# Reading a minibinder's interface with Kbp, mutation by mutation

The target was the potassium binding protein Kbp from Alphaproteobacteria.

Target sequence: MSIFKFAKTKGKELIAERDRVAERAIRKEVDDLGLGEGLGNDFKVAVDGSKVTVSGKVPDQATKEKIILAAGNVGGIGEVEDAMKARKSGADAVFYTVKSGDTLSKIAKRFLGNAMAYPDIFEANTPMLTHPDKIYPGQVLRIPGAQAKA

Starting minibinder: GPESPLEQALEEFYKEYDSALLEMSEEIEAAEAEGETPESEKKQAKVLKKKVKEAKKIMDELLKKMQ

Here is the predicted structure of the unmutated complex.
């Protein structure tokens, strides 16, 4: 076997190992955030390069959406495929990417019609958000009760 | 976000690990351009072994942070 063929095979092994480690790390993040409660025995995180697929039973829509955020906020992940099934169904939230100059109050006014509704957005993103004033450009938030835009 | 220690570690891991793989790919391509001689193959094997150790160290650092 030439060294060139061996080197290409080893590259694939290193990429596969990266994917396996990333799967374990994302699952640990889900657990560390307290989102592991009530997950079905079929719950699985699968990484293929920059794409993560999350599948299996979860307790409700909010947990499902928070898991999507946790997986999608990892640097190096560019796409989250949601194949989860919520036992308690609920309305889909709108996902919004924070821009420079945003505050939760401004976002609440824009998407919910009421700046004073910012605590609903904060709670919808706990425990990922630790304080209502601590949001950052590029961060993705779930906005409960907002109408999805086409 | 950057507030989670594990999220920060994962982001750093992806950057360092992918950079290490890119460097390995570039060095292999340069070695391929030198041809397939016994001397070239020994040099390439040595480079590959070194880069694999580097990638493993980056991965081991992440696994320690996951404990």

All structures and binding effects were computed rather than measured, and they may be mistaken.

## Along the target's helices

The first variant applied Gly35Phe/Leu62Ile to the starting design, the initial reference. Binder Gly35, in the loop between the two helices, had no consistent partner, while Leu62 in helix 2 rested on target Val21. If this pair were introduced, binding would probably be compromised. No reliable bound structure emerged. Losing a flexible glycine or placing a β-branched residue in a helix could each have been responsible.

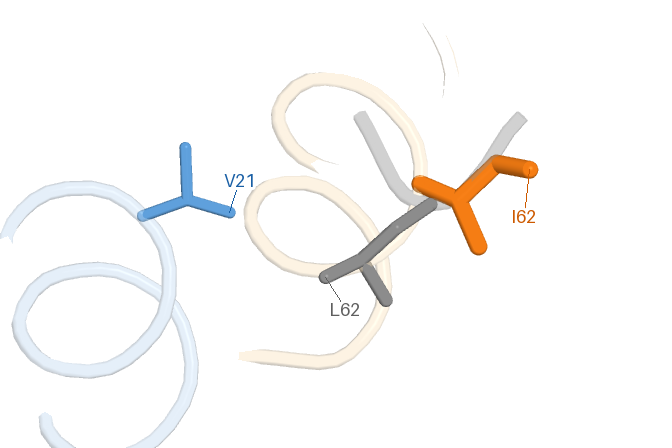
Leu62Ile overlaid on the earlier pose near target Val21, with the old side chain gray, the new one orange and target residues blue. Each close-up shows one of several predicted models, with close polar atoms joined by dashes; only those that persist from model to model count as bonds in the text.

Ile28Val shortened a helix 1 side chain that lay against target Ala7. The variant brought no predicted gain or loss, and the reference was retained. Valine touched target Phe4 instead, so one small hydrophobic contact may have compensated for another.

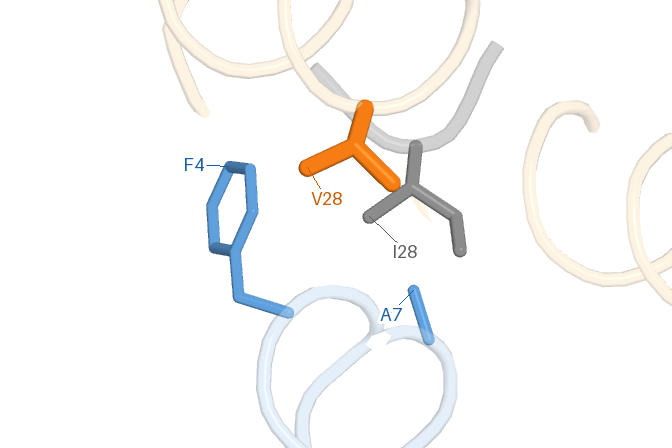
Ile28Val with target Phe4 and Ala7.

Leu6Ser/Ile28Met changed the same position together with binder Leu6, which leaned on target Lys28 and Glu29 from the start of helix 1. Predicted binding deteriorated against the reference, and the binder could not be placed with confidence. Serine would cover less of those target side chains' aliphatic stems, although the methionine may also have contributed.

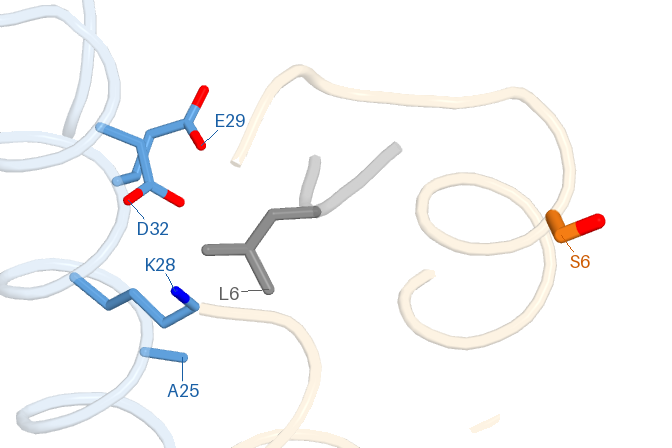
Leu6Ser overlaid on the earlier pose beside target Ala25, Lys28, Glu29 and Asp32.

## Target Ile3 and the loop around Gly75

Ala31Gln/Glu41Leu altered binder Ala31 in helix 1, which grazed target Phe4, and Glu41 in helix 2, which lay on target Ile3. Following these mutations, the modelled complex was less stable. Its geometry was uncertain, and this variant alone could not separate the two effects.

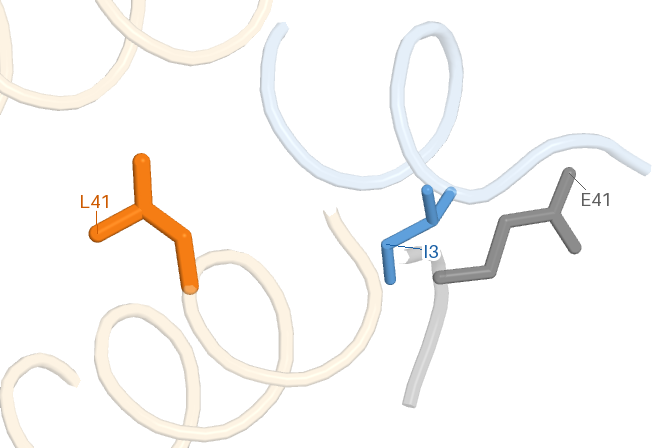
Glu41Leu from the paired variant, overlaid on the earlier pose near target Ile3.

Glu41Leu was then made alone, changing just that neighbour of target Ile3. With it applied, binding was presumably reduced, and no dependable contacts could be read. The leucine was therefore unfavorable even without Ala31Gln, despite looking like a natural partner for an isoleucine.

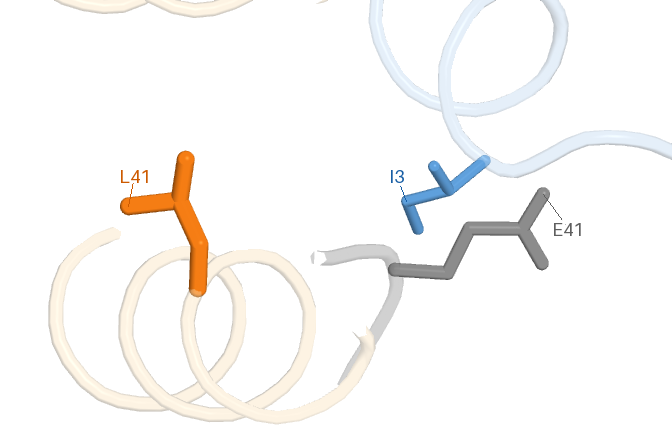
Glu41Leu alone, overlaid on the earlier pose near target Ile3.

Glu11Asp removed one methylene from a helix 1 residue that met target Gly75. Were this change made, binding would probably suffer. The bound arrangement was unresolved, but since the charge was preserved, aspartate's shorter reach or lower helix propensity was a plausible cause.

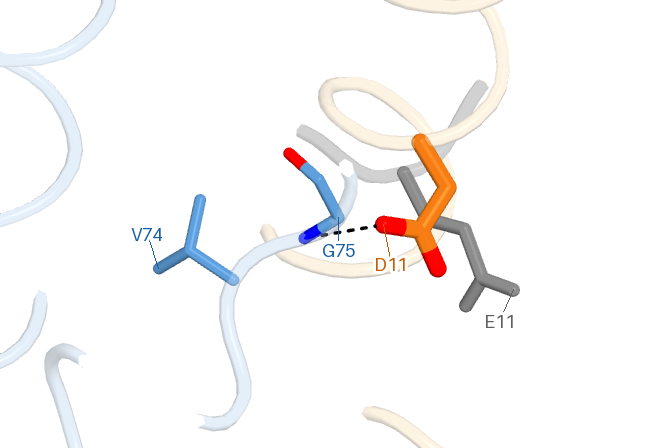
Glu11Asp with target Val74 and Gly75.

Glu41Ile offered target Ile3 a different hydrophobic neighbour in place of the glutamate. This variant was predicted to bind worse and was dropped, with no trustworthy structure to inspect. Because leucine and isoleucine both lost, position 41 may be partly exposed, suiting a side chain whose stem touches the target while its charged tip stays in water.

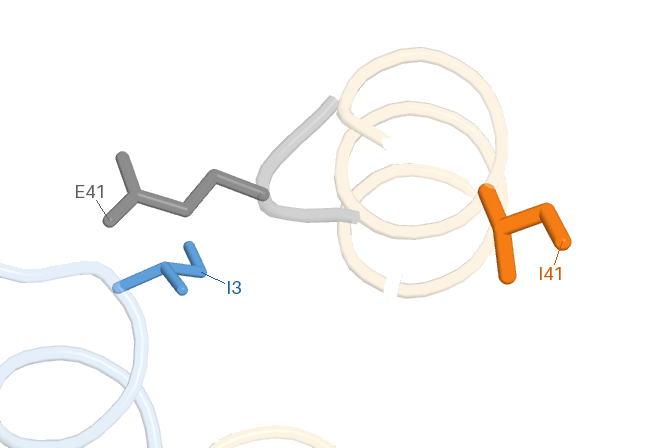
Glu41Ile overlaid on the earlier pose near target Ile3.

## The binder's helical faces and N-terminus

Tyr14Leu/Tyr17Arg replaced two aromatics in helix 1. Binder Tyr14 had touched target Arg18, Ala22, Gly75 and Gly76; binder Tyr17 had covered target Leu14 and Arg18 and hydrogen-bonded to the former's backbone. Computed binding fell below the reference, without a clear docking position. Removing both rings may have stripped too much surface from the middle of the interface.

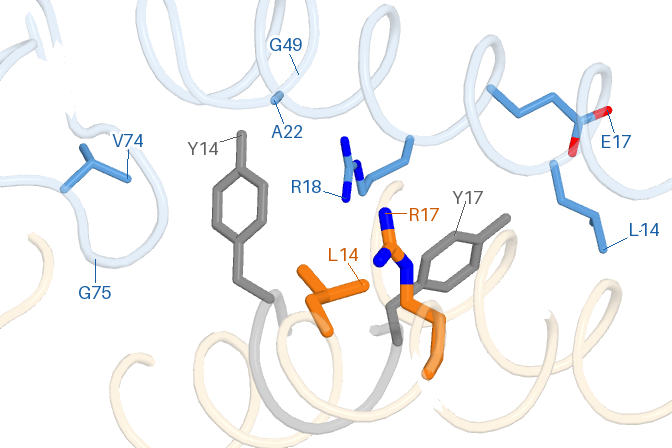
Tyr14Leu/Tyr17Arg overlaid on the earlier pose around target Leu14, Arg18, Ala22 and Gly75.

Val52Pro/Leu63Phe changed two helix 2 residues that contacted target Lys10 and Val21, respectively. Following this pair, the complex was predicted to be far less stable, and its structure was uncertain. Proline lacks the amide hydrogen needed within a helix and was the likelier culprit, though the bulky phenylalanine was never tested separately.

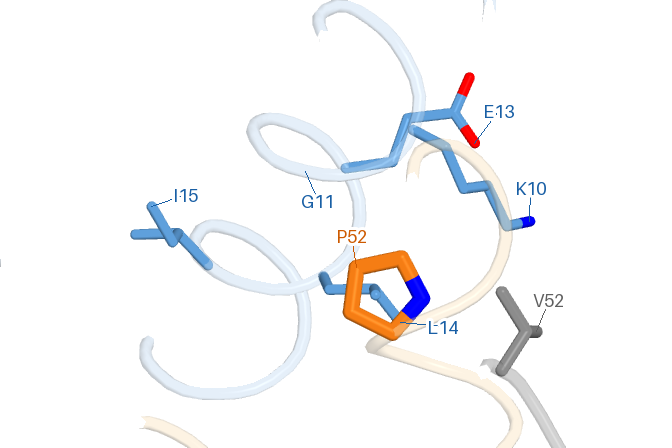
Val52Pro overlaid on the earlier pose near target Lys10, Gly11 and Leu14.

Glu3Gln/Tyr14Leu removed the ring beside target Gly75 and Gly76 and neutralized binder Glu3, which had touched and hydrogen-bonded to target Tyr136. With both applied, expected binding was reduced. No convincing placement was obtained, so the contacts offered no explanation.

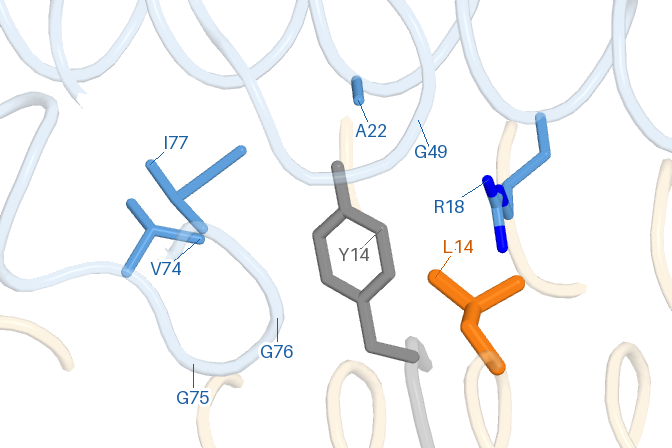
Tyr14Leu overlaid on the earlier pose among target Arg18, Ala22, Gly75, Gly76 and Ile77.

Gly1Leu/Tyr14Leu combined the same replacement of the ring with a change at the binder's first residue, which had no lasting target contact. If these mutations were made, binding would probably be greatly improved, and the variant became the reference. Binder Leu1 reached target Tyr136, while binder Leu14 settled against target Gly76 and Ile77. Nearby, binder Leu10 gained contacts with target Ala22 and Ile26, and binder Glu11 formed a hydrogen bond to the backbone of target Gly75.

The smaller residue at position 14 may have let helix 1 sit closer while Leu1 secured the end of the chain. Tyr14Leu had lost in two other pairings and Gly1Leu was never tried alone, so the credit belonged to the combination.

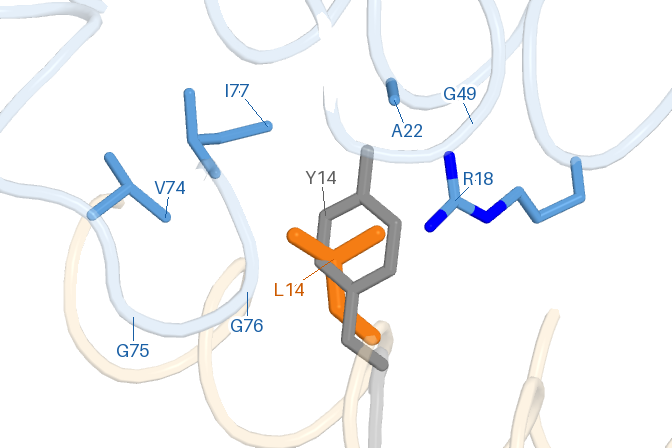
Tyr14Leu with target Arg18, Ala22, Gly75, Gly76 and Ile77.

## The binder's connecting loop and the target's charged helix face

Gly35Ser added a side chain to the binder's loop glycine, which in this reference brushed target Phe4. The variant was predicted to bind much worse and was discarded. Serine made no persistent contact, and the binder sat differently on the target. Glycine may allow a loop conformation that other residues resist, which would also fit the earlier loss involving Gly35Phe.

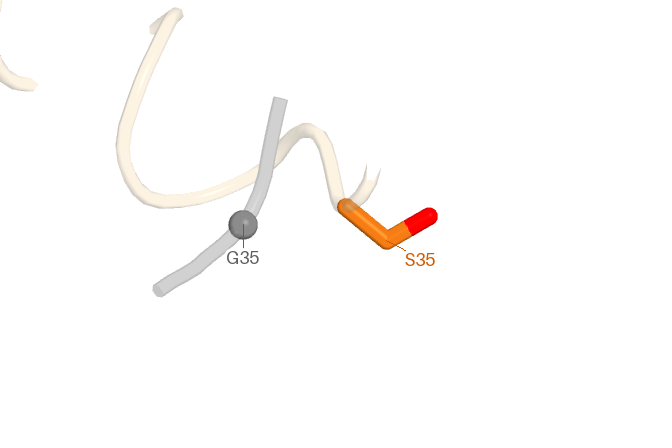
Gly35Ser with the old binder overlaid on the new pose and no target residue near enough to draw.

Met59Lys put a positive charge on helix 2, where methionine had rested on target Glu17 and Val21. Predicted binding deteriorated sharply against the reference, and no reliable complex was found. A nearby glutamate was evidently not enough to make lysine favorable in this background, for reasons the contacts did not reveal.

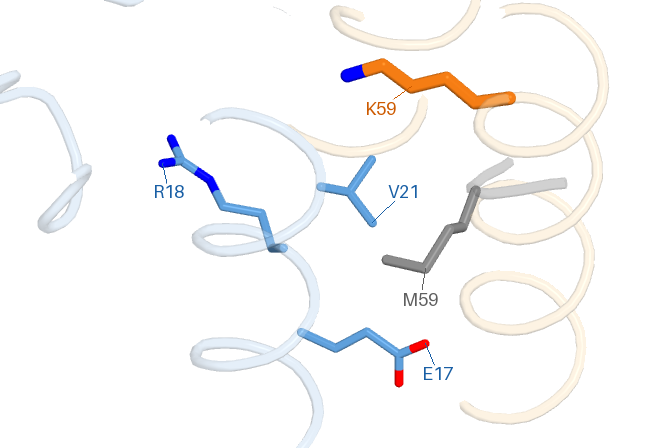
Met59Lys overlaid on the earlier pose near target Glu17, Arg18 and Val21.

Asp18Trp replaced the helix 1 aspartate that formed a salt bridge with target Arg18. Following the mutation, the modelled complex was much less stable and had no well-defined arrangement. Tryptophan cannot supply that charge pairing, and its bulk may also have crowded the site.

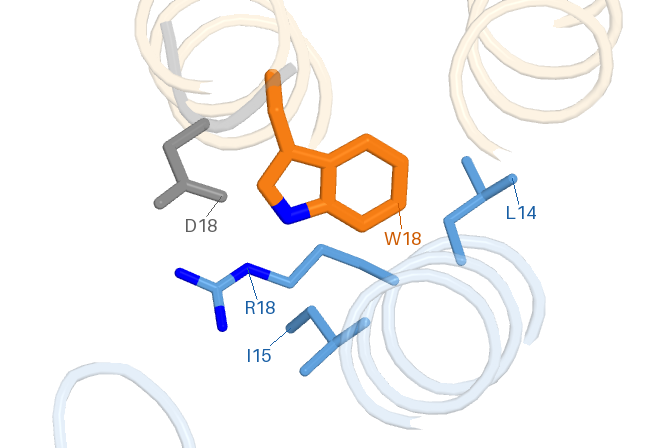
Asp18Trp overlaid on the earlier pose near target Leu14, Ile15 and Arg18.

Ser4Tyr/Met66Glu changed both ends of the binder. Ser4 had hydrogen-bonded to target Glu29, and Met66 had stretched across target Arg24, Ala25 and Lys28. With the pair applied, binding was presumably far weaker, and the new contacts could not be established. Despite the basic residues nearby, glutamate may have been a poor cover for target Ala25, or tyrosine may not have fitted in serine's place.

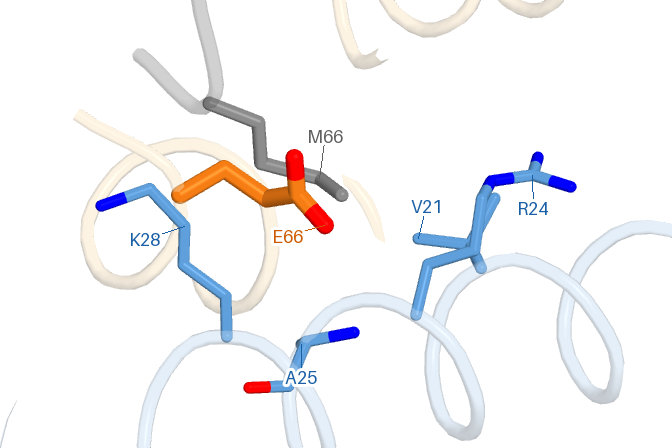
Met66Glu with target Val21, Arg24, Ala25 and Lys28.

## Around target Phe4, Asn73 and Glu17

Gln44Ala trimmed a helix 2 residue that touched target Ile3 and Phe4 in the reference. If it were made, binding would probably be improved, so it was carried forward into a new reference. Alanine kept both contacts, and binder Glu41 now reached target Phe4 too. A small, helix-favoring side chain plausibly let this hydrophobic patch approach more closely.

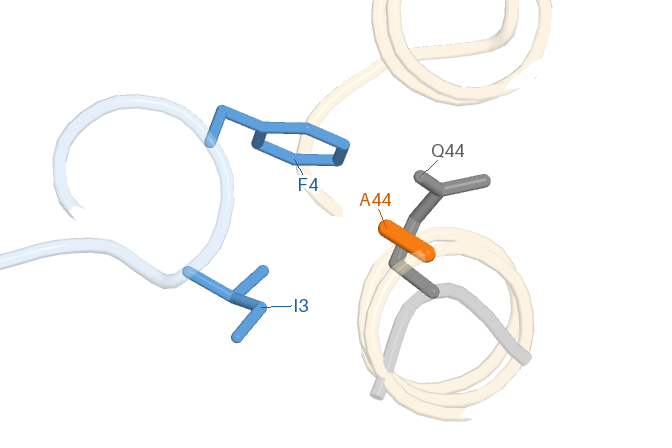
Gln44Ala with target Ile3 and Phe4.

Ser4Glu/Glu36Gln altered binder Ser4, the hydrogen-bond partner of target Glu29, and binder Glu36, a loop residue lying on target Phe4. The variant showed neither gain nor loss in predicted binding and was not adopted. Glu4 had no regular partner, while Gln36 stayed on Phe4. Neither the serine's hydrogen bond nor the charge at position 36 seemed essential, although opposing effects could have cancelled.

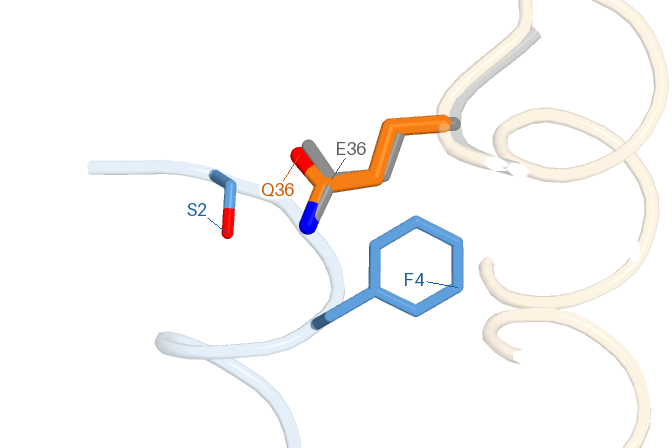
Glu36Gln with target Ser2 and Phe4.

Glu3Gln/Met59Lys changed binder Glu3, by now only skimming target Asn73, and binder Met59, still on target Glu17 and Val21. Predicted binding improved over the reference, and both mutations were kept. Gln3 hydrogen-bonded to the backbone of Asn73. Lys59 preserved methionine's contacts and added a salt bridge to Glu17, although binder Leu63 lost its contact with Val21.

Lysine's long stem and charged tip appeared to suit that mixed surface. Yet Met59Lys alone had fared very poorly, and Glu3Gln had been part of a losing pair. The benefit may have depended on their combination or on a background that now included Gln44Ala.

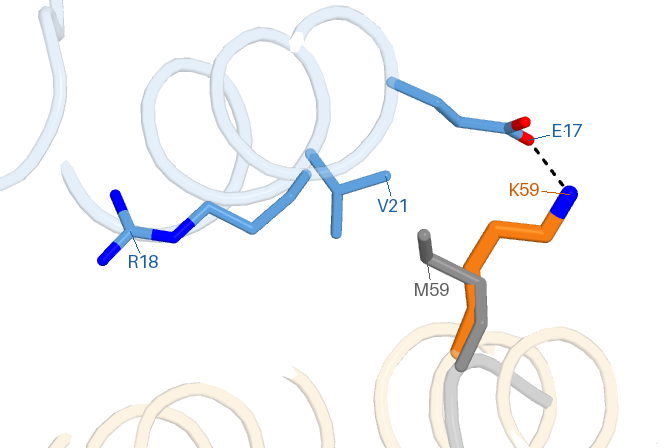
Met59Lys with target Glu17, Arg18 and Val21.

## The interface as a whole

The best design carried Gly1Leu/Glu3Gln/Tyr14Leu/Gln44Ala/Met59Lys. It was predicted to bind far better than the start, with a confidently modelled interface.

Final sequence: LPQSPLEQALEEFLKEYDSALLEMSEEIEAAEAEGETPESEKKAAKVLKKKVKEAKKIKDELLKKMQ

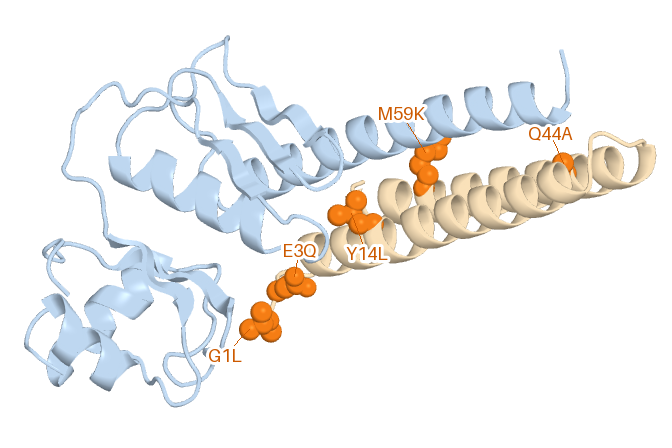
The final complex, with the target pale blue, the binder pale orange and side chains that differ from the start as orange spheres.

The predictions favored a hydrophobic stripe along binder helix 1, formed by Leu6, Leu10, Phe13, Leu14, Tyr17 and Leu21. It covered the target's helical surface from Leu14 to Glu29 and its loop from Val74 to Ile77. Beside the stripe, they favored a full-length glutamate at binder position 11 for the backbone of target Gly75, and an aspartate at position 18 for target Arg18.

At target Ile3 and Phe4, the preferred binder residues were a small alanine at 44 and a glutamate at 41, with glycine at 35 in the adjoining loop. Further along helix 2, Leu48, Val52, Leu62 and Met66 supplied nonpolar contacts. Some choices were favored only in combination: Leu14 with Leu1, and Lys59 with Gln3. Their contacts could also shift, since binder Pro2 rather than Leu1 lay against target Tyr136 in the final model.

The predictions argued against branched hydrophobic residues at binder position 41, a shorter acid at 11, a bulky aromatic at 18 and replacement of Gly35. On the weaker evidence of paired mutations, they also discouraged proline within helix 2 and polar or charged substitutes for Leu6, Tyr17 and Met66.